User: My target is a cyclic-phosphate processing Receiver domain-containing protein, possibly just one domain of it: MKKLIVWLDDLRDPSNYGLPDAVWLKNSSEFMDFINDKGKLYRRVSEWHMDNDLGEVFEGYDCLSMLEEKFVFGKPPVVDNVKIFVHTSNPSAARKFMLAADSFKKFGIEIKQNIY

The starting binder is a nanobody: EVKLVESGGGLVQPGGSLRLSCAASGFTFSVYAMGWYRQTPGKQRDLVADISTSGDTRYGDSVKGRFTISRDNTKNTVYLQMNSLKPEDTAVYYCAARHLPSLPPDYWGQGTQVTVSS

This is the structural model for those sequences.
Amino acid sequence: MKKLIVWLDDLRDPSNYGLPDAVWLKNSSEFMDFINDKGKLYRRVSEWHMDNDLGEVFEGYDCLSMLEEKFVFGKPPVVDNVKIFVHTSNPSAARKFMLAADSFKKFGIEIKQNIY
Amino acid sequence: EVKLVESGGGLVQPGGSLRLSCAASGFTFSVYAMGWYRQTPGKQRDLVADISTSGDTRYGDSVKGRFTISRDNTKNTVYLQMNSLKPEDTAVYYCAARHLPSLPPDYWGQGTQVTVSS
């Protein structure tokens, strides 16, 4: 089964960070379209790379919470060892993501900070 | 300040209907999962129904087919349509908001009494 990598960042191109085949989502609307895809592509994602500041009123943390909804109300990942990499250097934003770690652990998903 | 204000509770005969409303303010309603819980004296609050930001729903077994949760993001309001009410549905009903639906609610309303009695 082909695994997907998602890169949620409004400015930074994943090809410049060694991930040229990542699905580049630039805003919350694109993220919502992706996780609501009829083919349930979100279940095939092995790595979620998420920035918090998306240049809009909605944050990466809001996107994270909507992803967690897909697992709570929908179906779990179909790939093993799923990871979420938090790209923000903002301490307050990073803390919010890490507080969600216990929730995602219930689905076998690890949240890690990864600052570029 | 976050507020969740329930309304629509009251006294109703068995077999009757009520519609509960919960008006929300002080947070971005559209990114929170919303839920209804109920509590009888001496017991824990039980999930009655919840609804995701995208409209997916879950119901407690005792209310499936009789209750319907819905939300209107333009009015920042969540609803519970309660049909075919039974005496066992008598409880205080609480609106709750969850940013992460697998964790306990972040915010609770004050509750509204529903009493089903002949």

How does it sit?

Advisor: The structures and outcomes here are all computed predictions, untested by experiment. Numbering is sequential along each chain, with no antibody scheme.

The nanobody covers a mostly helical surface. Its CDR1 meets target Phe58, Asp62 and Met66, CDR2 gathers around target Glu69 and Phe73, and CDR3 reaches from target Tyr61 past Glu68 to Ser103 and Lys106.

User: Call the best design so far the parent sequence. In CDR3, His99 touches target Tyr61 and hydrogen-bonds to Asp62. Which binds more strongly, p.His99Gln or the parent sequence?

Advisor: Neither; they look equivalent in the predictions, so His99 stays. Glutamine keeps both contacts and also touches target Ser65, suggesting that either polar side chain serves.

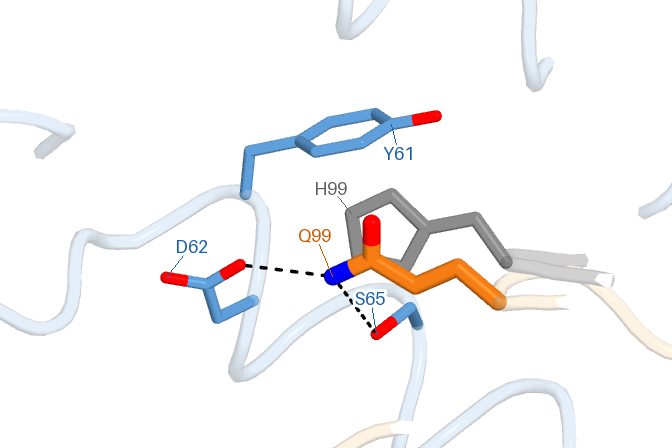
Binder p.His99Gln beside target Tyr61, Asp62 and Ser65, with the old side chain gray, the new orange and target residues blue. Only one of the repeated predictions is pictured each time, with dashes for its possible hydrogen bonds; the text goes by what most predictions agree on, which may be fewer bonds.

User: Binder Asp50 and Arg58 lie against target Phe73, and binder Leu103 against target Ser103. Which way do p.Asp50Ser, p.Arg58Lys and p.Leu103Phe together shift affinity?

Advisor: Predicted affinity drops sharply. No reliable binding arrangement emerges, and no single substitution can be blamed.

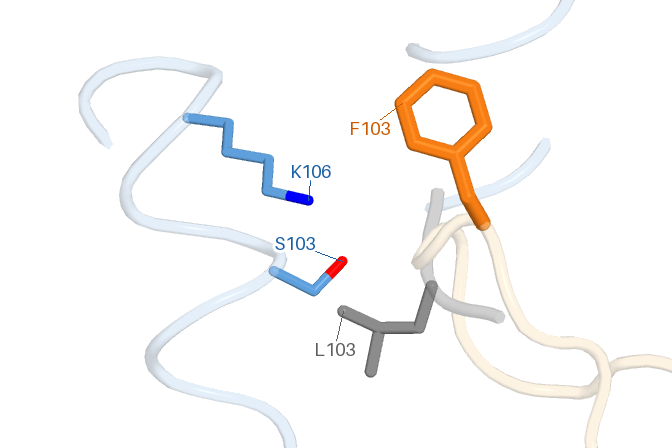
Binder p.Leu103Phe, overlaid on the earlier pose, near target Ser103 and Lys106.

User: Binder Leu100 touches target Ser65, Glu68 and Ala100, while binder Pro101 touches target Glu68, Glu69, Val72 and Phe73. Does combining p.Leu100Gly and p.Pro101Val with p.His99Gln raise, lower or preserve binding?

Advisor: It greatly lowers predicted binding, leaving the placement uncertain. Glycine may remove packing and loosen the loop, though its effect is not isolated.

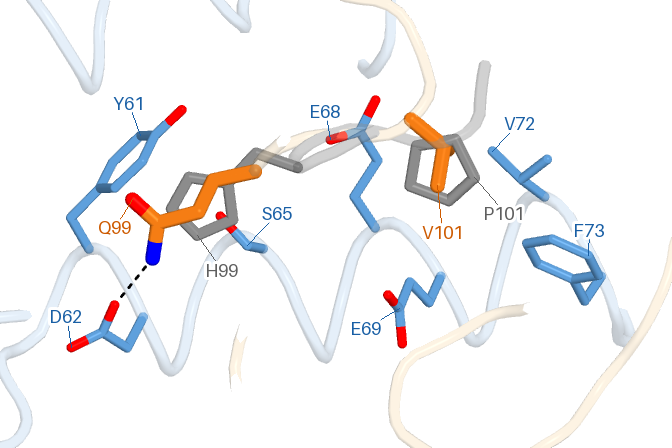
Binder p.Pro101Val and p.His99Gln near target Asp62, Glu68 and Phe73.

User: In CDR1, Val31 rests on target Phe58, Asp62 and Met66. Should p.Val31His be avoided?

Advisor: Yes, modelled binding falls steeply, with no dependable pose. Histidine may be too large and polar for this partly hydrophobic patch.

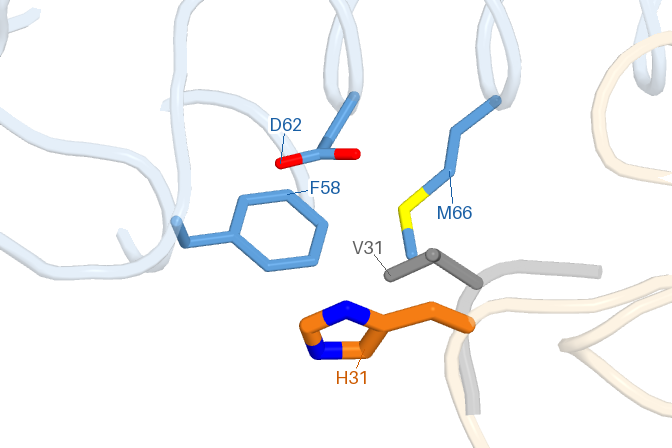
Binder p.Val31His near target Phe58, Asp62 and Met66.

User: Binder Ser30 grazes target Phe58, binder Thr53 hydrogen-bonds to target Glu69, and binder Ser102 to target Glu68, Ser103 and Lys106. Suppose p.Ser30Met, p.Thr53Arg and p.Ser102Lys are introduced. What happens?

Advisor: Binding is predicted to weaken greatly, and the contacts become unclear. Long, charged side chains replacing two hydroxyls may disrupt close hydrogen bonds.

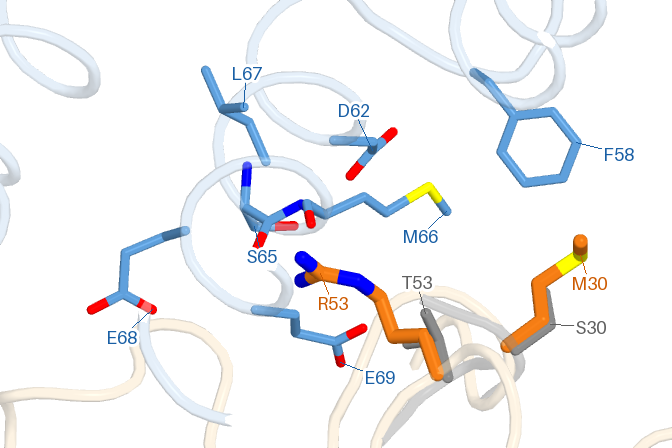
Binder p.Thr53Arg and p.Ser30Met, overlaid on the earlier pose, near target Phe58, Met66 and Glu69.

User: Binder Ser54 brushes target Glu69. True or false: p.Ser54Arg, with p.Thr53Pro and p.Ser102Asp at those same hydrogen-bonding positions, changes binding very little.

Advisor: False; computed binding deteriorates badly, without a settled pose. Proline lacks a backbone NH and aspartate could repel target Glu68, but the effects cannot be separated.

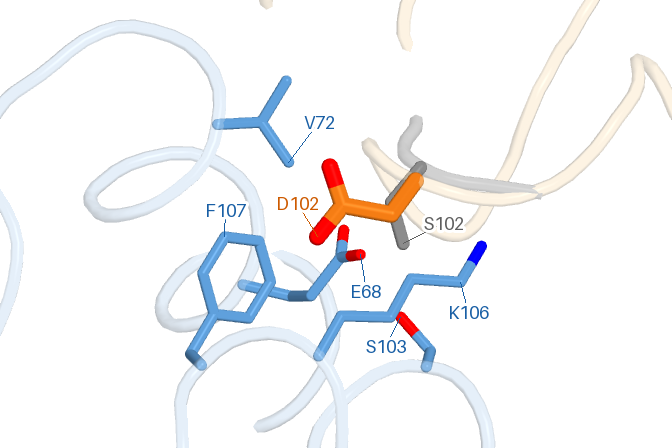
Binder p.Ser102Asp, overlaid on the earlier pose, near target Glu68, Ser103 and Lys106.

User: Binder Thr53 holds target Glu69 through both backbone and side chain. How does p.Thr53Tyr rank against the parent sequence?

Advisor: The parent sequence is predicted to bind far more strongly. The variant cannot be placed reliably, perhaps because the ring crowds the helix and carries its hydroxyl too far out.

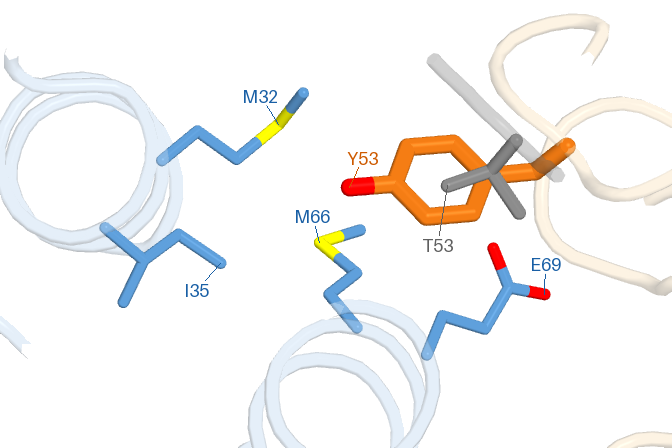
Binder p.Thr53Tyr near target Met32, Ile35, Met66 and Glu69.

User: At that same contact with target Glu69, which way does p.Thr53Ser shift affinity?

Advisor: Upward, the predictions say, making this the parent sequence. Serine keeps both hydrogen bonds while packing less against target Glu69. Shedding threonine's methyl may ease a tight fit.

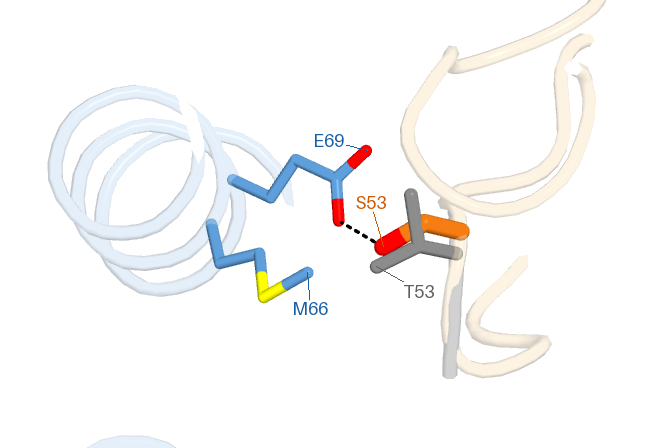
Binder p.Thr53Ser near target Met66 and Glu69.

User: Does p.Ser53Leu, replacing the serine bonded to target Glu69, raise, lower or preserve binding?

Advisor: It lowers expected binding drastically, and no trustworthy pose remains. Added bulk and the missing hydroxyl are plausible causes.

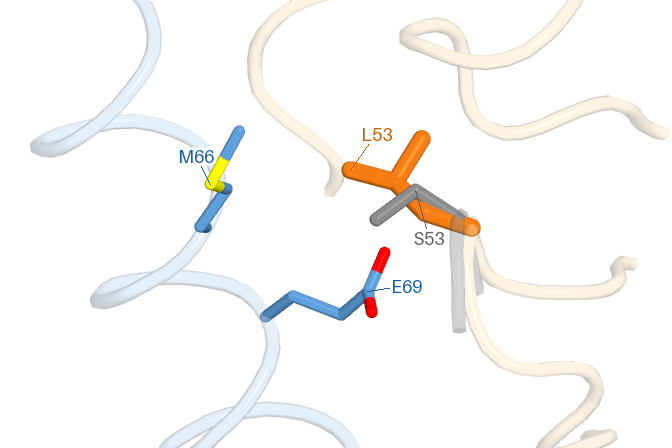
Binder p.Ser53Leu near target Met66 and Glu69.

User: In CDR2, Ile51 only skims target Phe73. Should p.Ile51Leu be avoided?

Advisor: Yes, predicted binding drops. Leucine makes the same marginal contact, so the interface does not explain the loss.

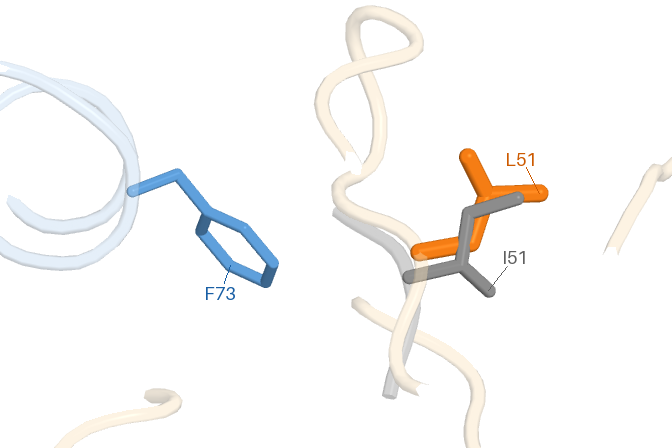
Binder p.Ile51Leu near target Phe73.

User: Binder Asp50 and Pro101 both touch target Phe73, and binder Ser102 bonds to target Glu68, Ser103 and Lys106. What happens with p.Asp50Ser, p.Pro101Val and p.Ser102Arg?

Advisor: Modelled binding weakens. Binder Val101 and Arg102 make backbone hydrogen bonds to target Glu68, and new packing appears on target Phe58, Met66 and Phe107. However, binder Ser50 and Leu103 lose their packing, and binder His99 loses a bond to target Ser65. Arginine also gives up serine's side-chain bonds and sits near positively charged target Lys106, which may contribute.

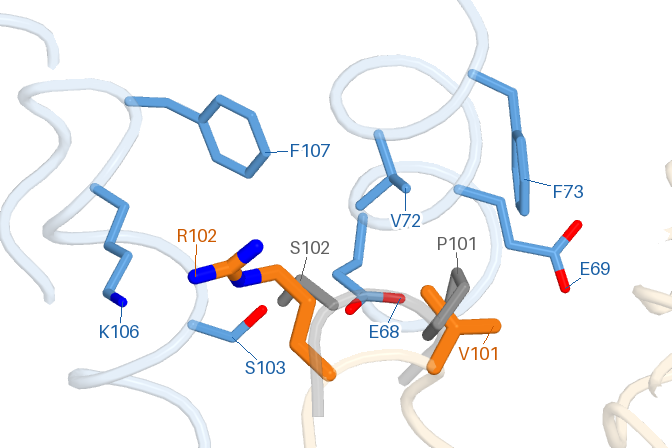
Binder p.Ser102Arg and p.Pro101Val near target Glu68, Phe73 and Lys106.

User: In CDR2, Asp56 leans on target Phe73. True or false: p.Asp56Asn changes binding very little.

Advisor: False; predicted binding deteriorates severely, and the pose is uncertain. Since the shapes are similar, the negative charge probably matters, perhaps through nearby target Lys70.

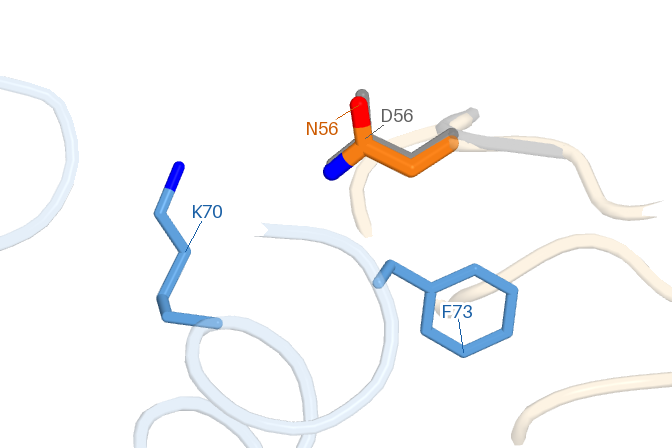
Binder p.Asp56Asn, overlaid on the earlier pose, near target Lys70 and Phe73.

User: Binder Pro101 sits against target Glu68, Glu69, Val72 and Phe73. Which binds more strongly, p.Pro101Val alone or the parent sequence?

Advisor: The variant is predicted to be stronger and becomes the parent sequence. Valine keeps the last three contacts and adds a backbone hydrogen bond to target Glu68, presumably through the NH that proline lacks. That seems to outweigh losing binder His99's bond to target Ser65. A helpful substitution can thus hide within unfavorable combinations.

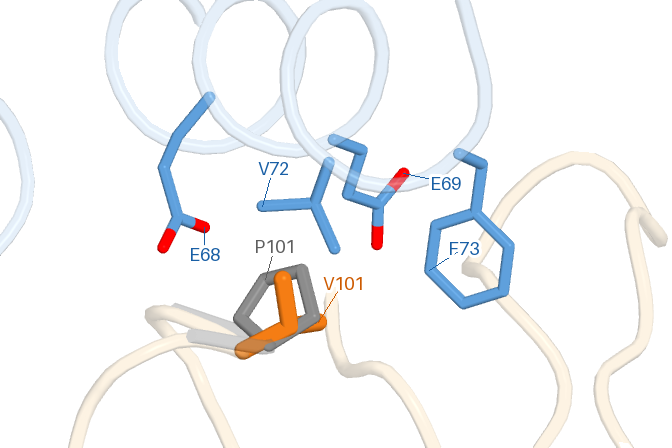
Binder p.Pro101Val near target Glu68, Glu69, Val72 and Phe73.

User: Binder Ser52 contacts target Glu69 and Phe73. Which way does p.Ser52Pro move affinity?

Advisor: Computed affinity moves downward. Proline keeps both contacts, and its neighbors gain others with target Met66 and Glu69, but binder Asp56 leaves target Phe73. The rigid ring may reshape CDR2.

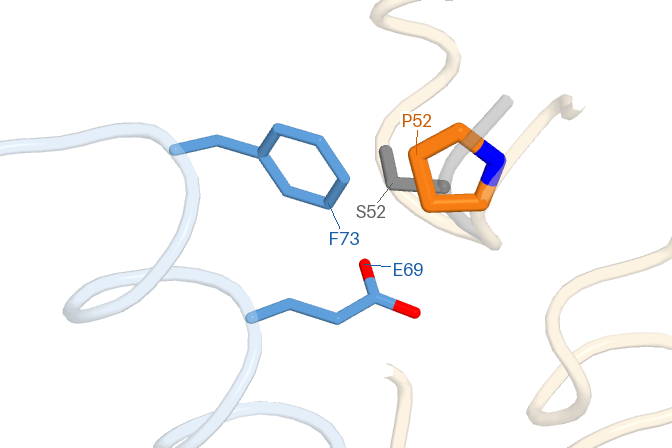
Binder p.Ser52Pro near target Glu69 and Phe73.

User: Binder Val31 now touches target Phe58 and Asp62, while binder Ser53 and Arg58 meet target Glu69 and Phe73, respectively. Do p.Val31Ile, p.Ser53Asn and p.Arg58Val together raise, lower or preserve binding?

Advisor: They lower predicted binding sharply, leaving no credible pose. Asparagine may crowd binder position 53, but any of the three could be responsible.

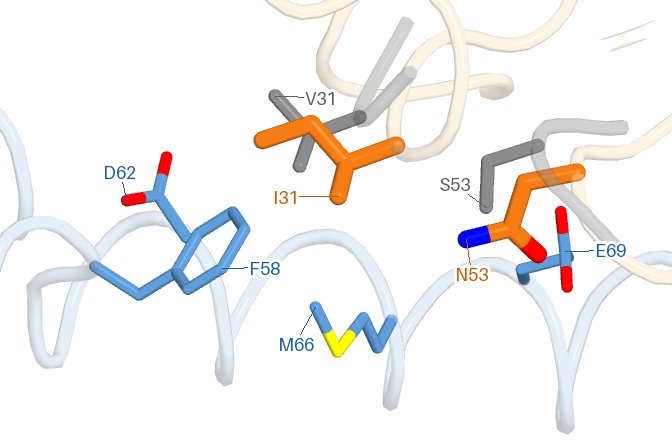
Binder p.Val31Ile and p.Ser53Asn near target Phe58, Asp62, Met66 and Glu69.

User: Binder Asp56 still rests on target Phe73. Should p.Asp56Met be avoided?

Advisor: Yes, expected binding drops. Methionine still touches the ring, while binder Ser52 trades packing on target Glu69 for a hydrogen bond and binder Ser54 adds another. As with asparagine, the lost charge may be the cost.

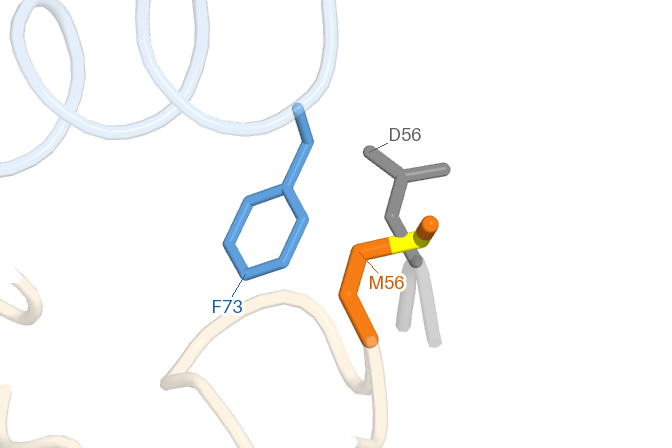
Binder p.Asp56Met near target Phe73.

User: Binder Ser54 grazes target Glu69, binder His99 meets target Tyr61 and Asp62, and Pro105 in CDR3 has no consistent target contact. What happens with p.Ser54Thr, p.His99Gln and p.Pro105Val?

Advisor: Binding is predicted to improve, and all three carry forward. Binder Gln99 touches target Tyr61 and hydrogen-bonds to Asp62 and Ser65. Binder Thr54 brushes target Met32, Met66 and Glu69, while binder Val105 makes no lasting contact. The extra bond may help, but p.His99Gln alone is neutral in the starting design, so the credit is unresolved.

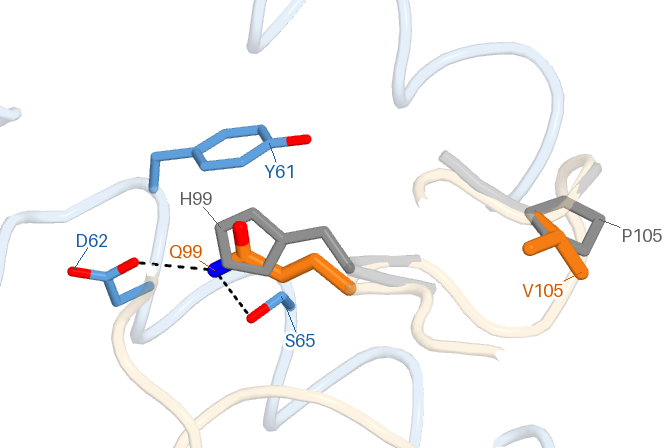
Binder p.His99Gln and p.Pro105Val, with target Tyr61, Asp62 and Ser65.

User: Which design is best overall?

Advisor: The one carrying p.Thr53Ser, p.Ser54Thr, p.His99Gln, p.Pro101Val and p.Pro105Val: EVKLVESGGGLVQPGGSLRLSCAASGFTFSVYAMGWYRQTPGKQRDLVADISSTGDTRYGDSVKGRFTISRDNTKNTVYLQMNSLKPEDTAVYYCAARQLVSLPVDYWGQGTQVTVSS

Its predicted binding is far better than the starting design's, with moderate confidence in the interface.

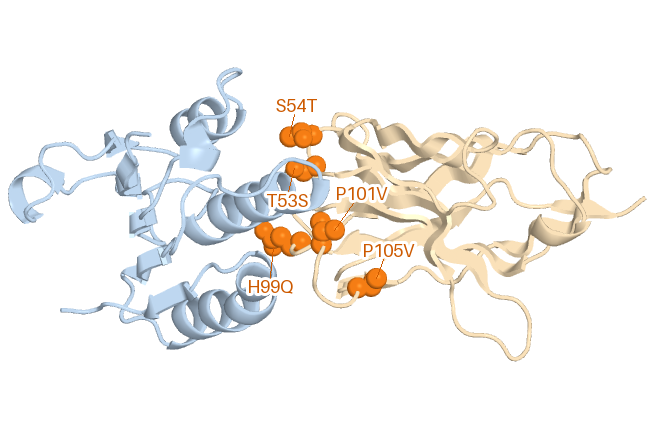
The final complex, with the target pale blue, the binder pale orange and substituted side chains as orange spheres.

User: What does this target want from a binder?

Advisor: The predictions favor hydrogen bonds to its acidic helix, surrounded by close packing. Small hydroxyl side chains suit binder positions 53 and 102, facing target Glu69 and Glu68. Valine at binder 101 offers a backbone NH to target Glu68 and a nonpolar surface to Val72 and Phe73, while glutamine or histidine at binder 99 serves target Asp62.

The favored design also keeps binder Val31, Leu100 and Leu103 for packing, and binder Asp50, Ser52, Asp56 and Arg58 around target Phe73, though several of these are never varied alone.

On the binder, the predictions argue against bulk at 53, histidine at 31, leucine at 51, proline at 52 and removing the charge at 56. Charged residues at 102 and glycine at 100 also look unfavorable, but that evidence comes only from combined substitutions.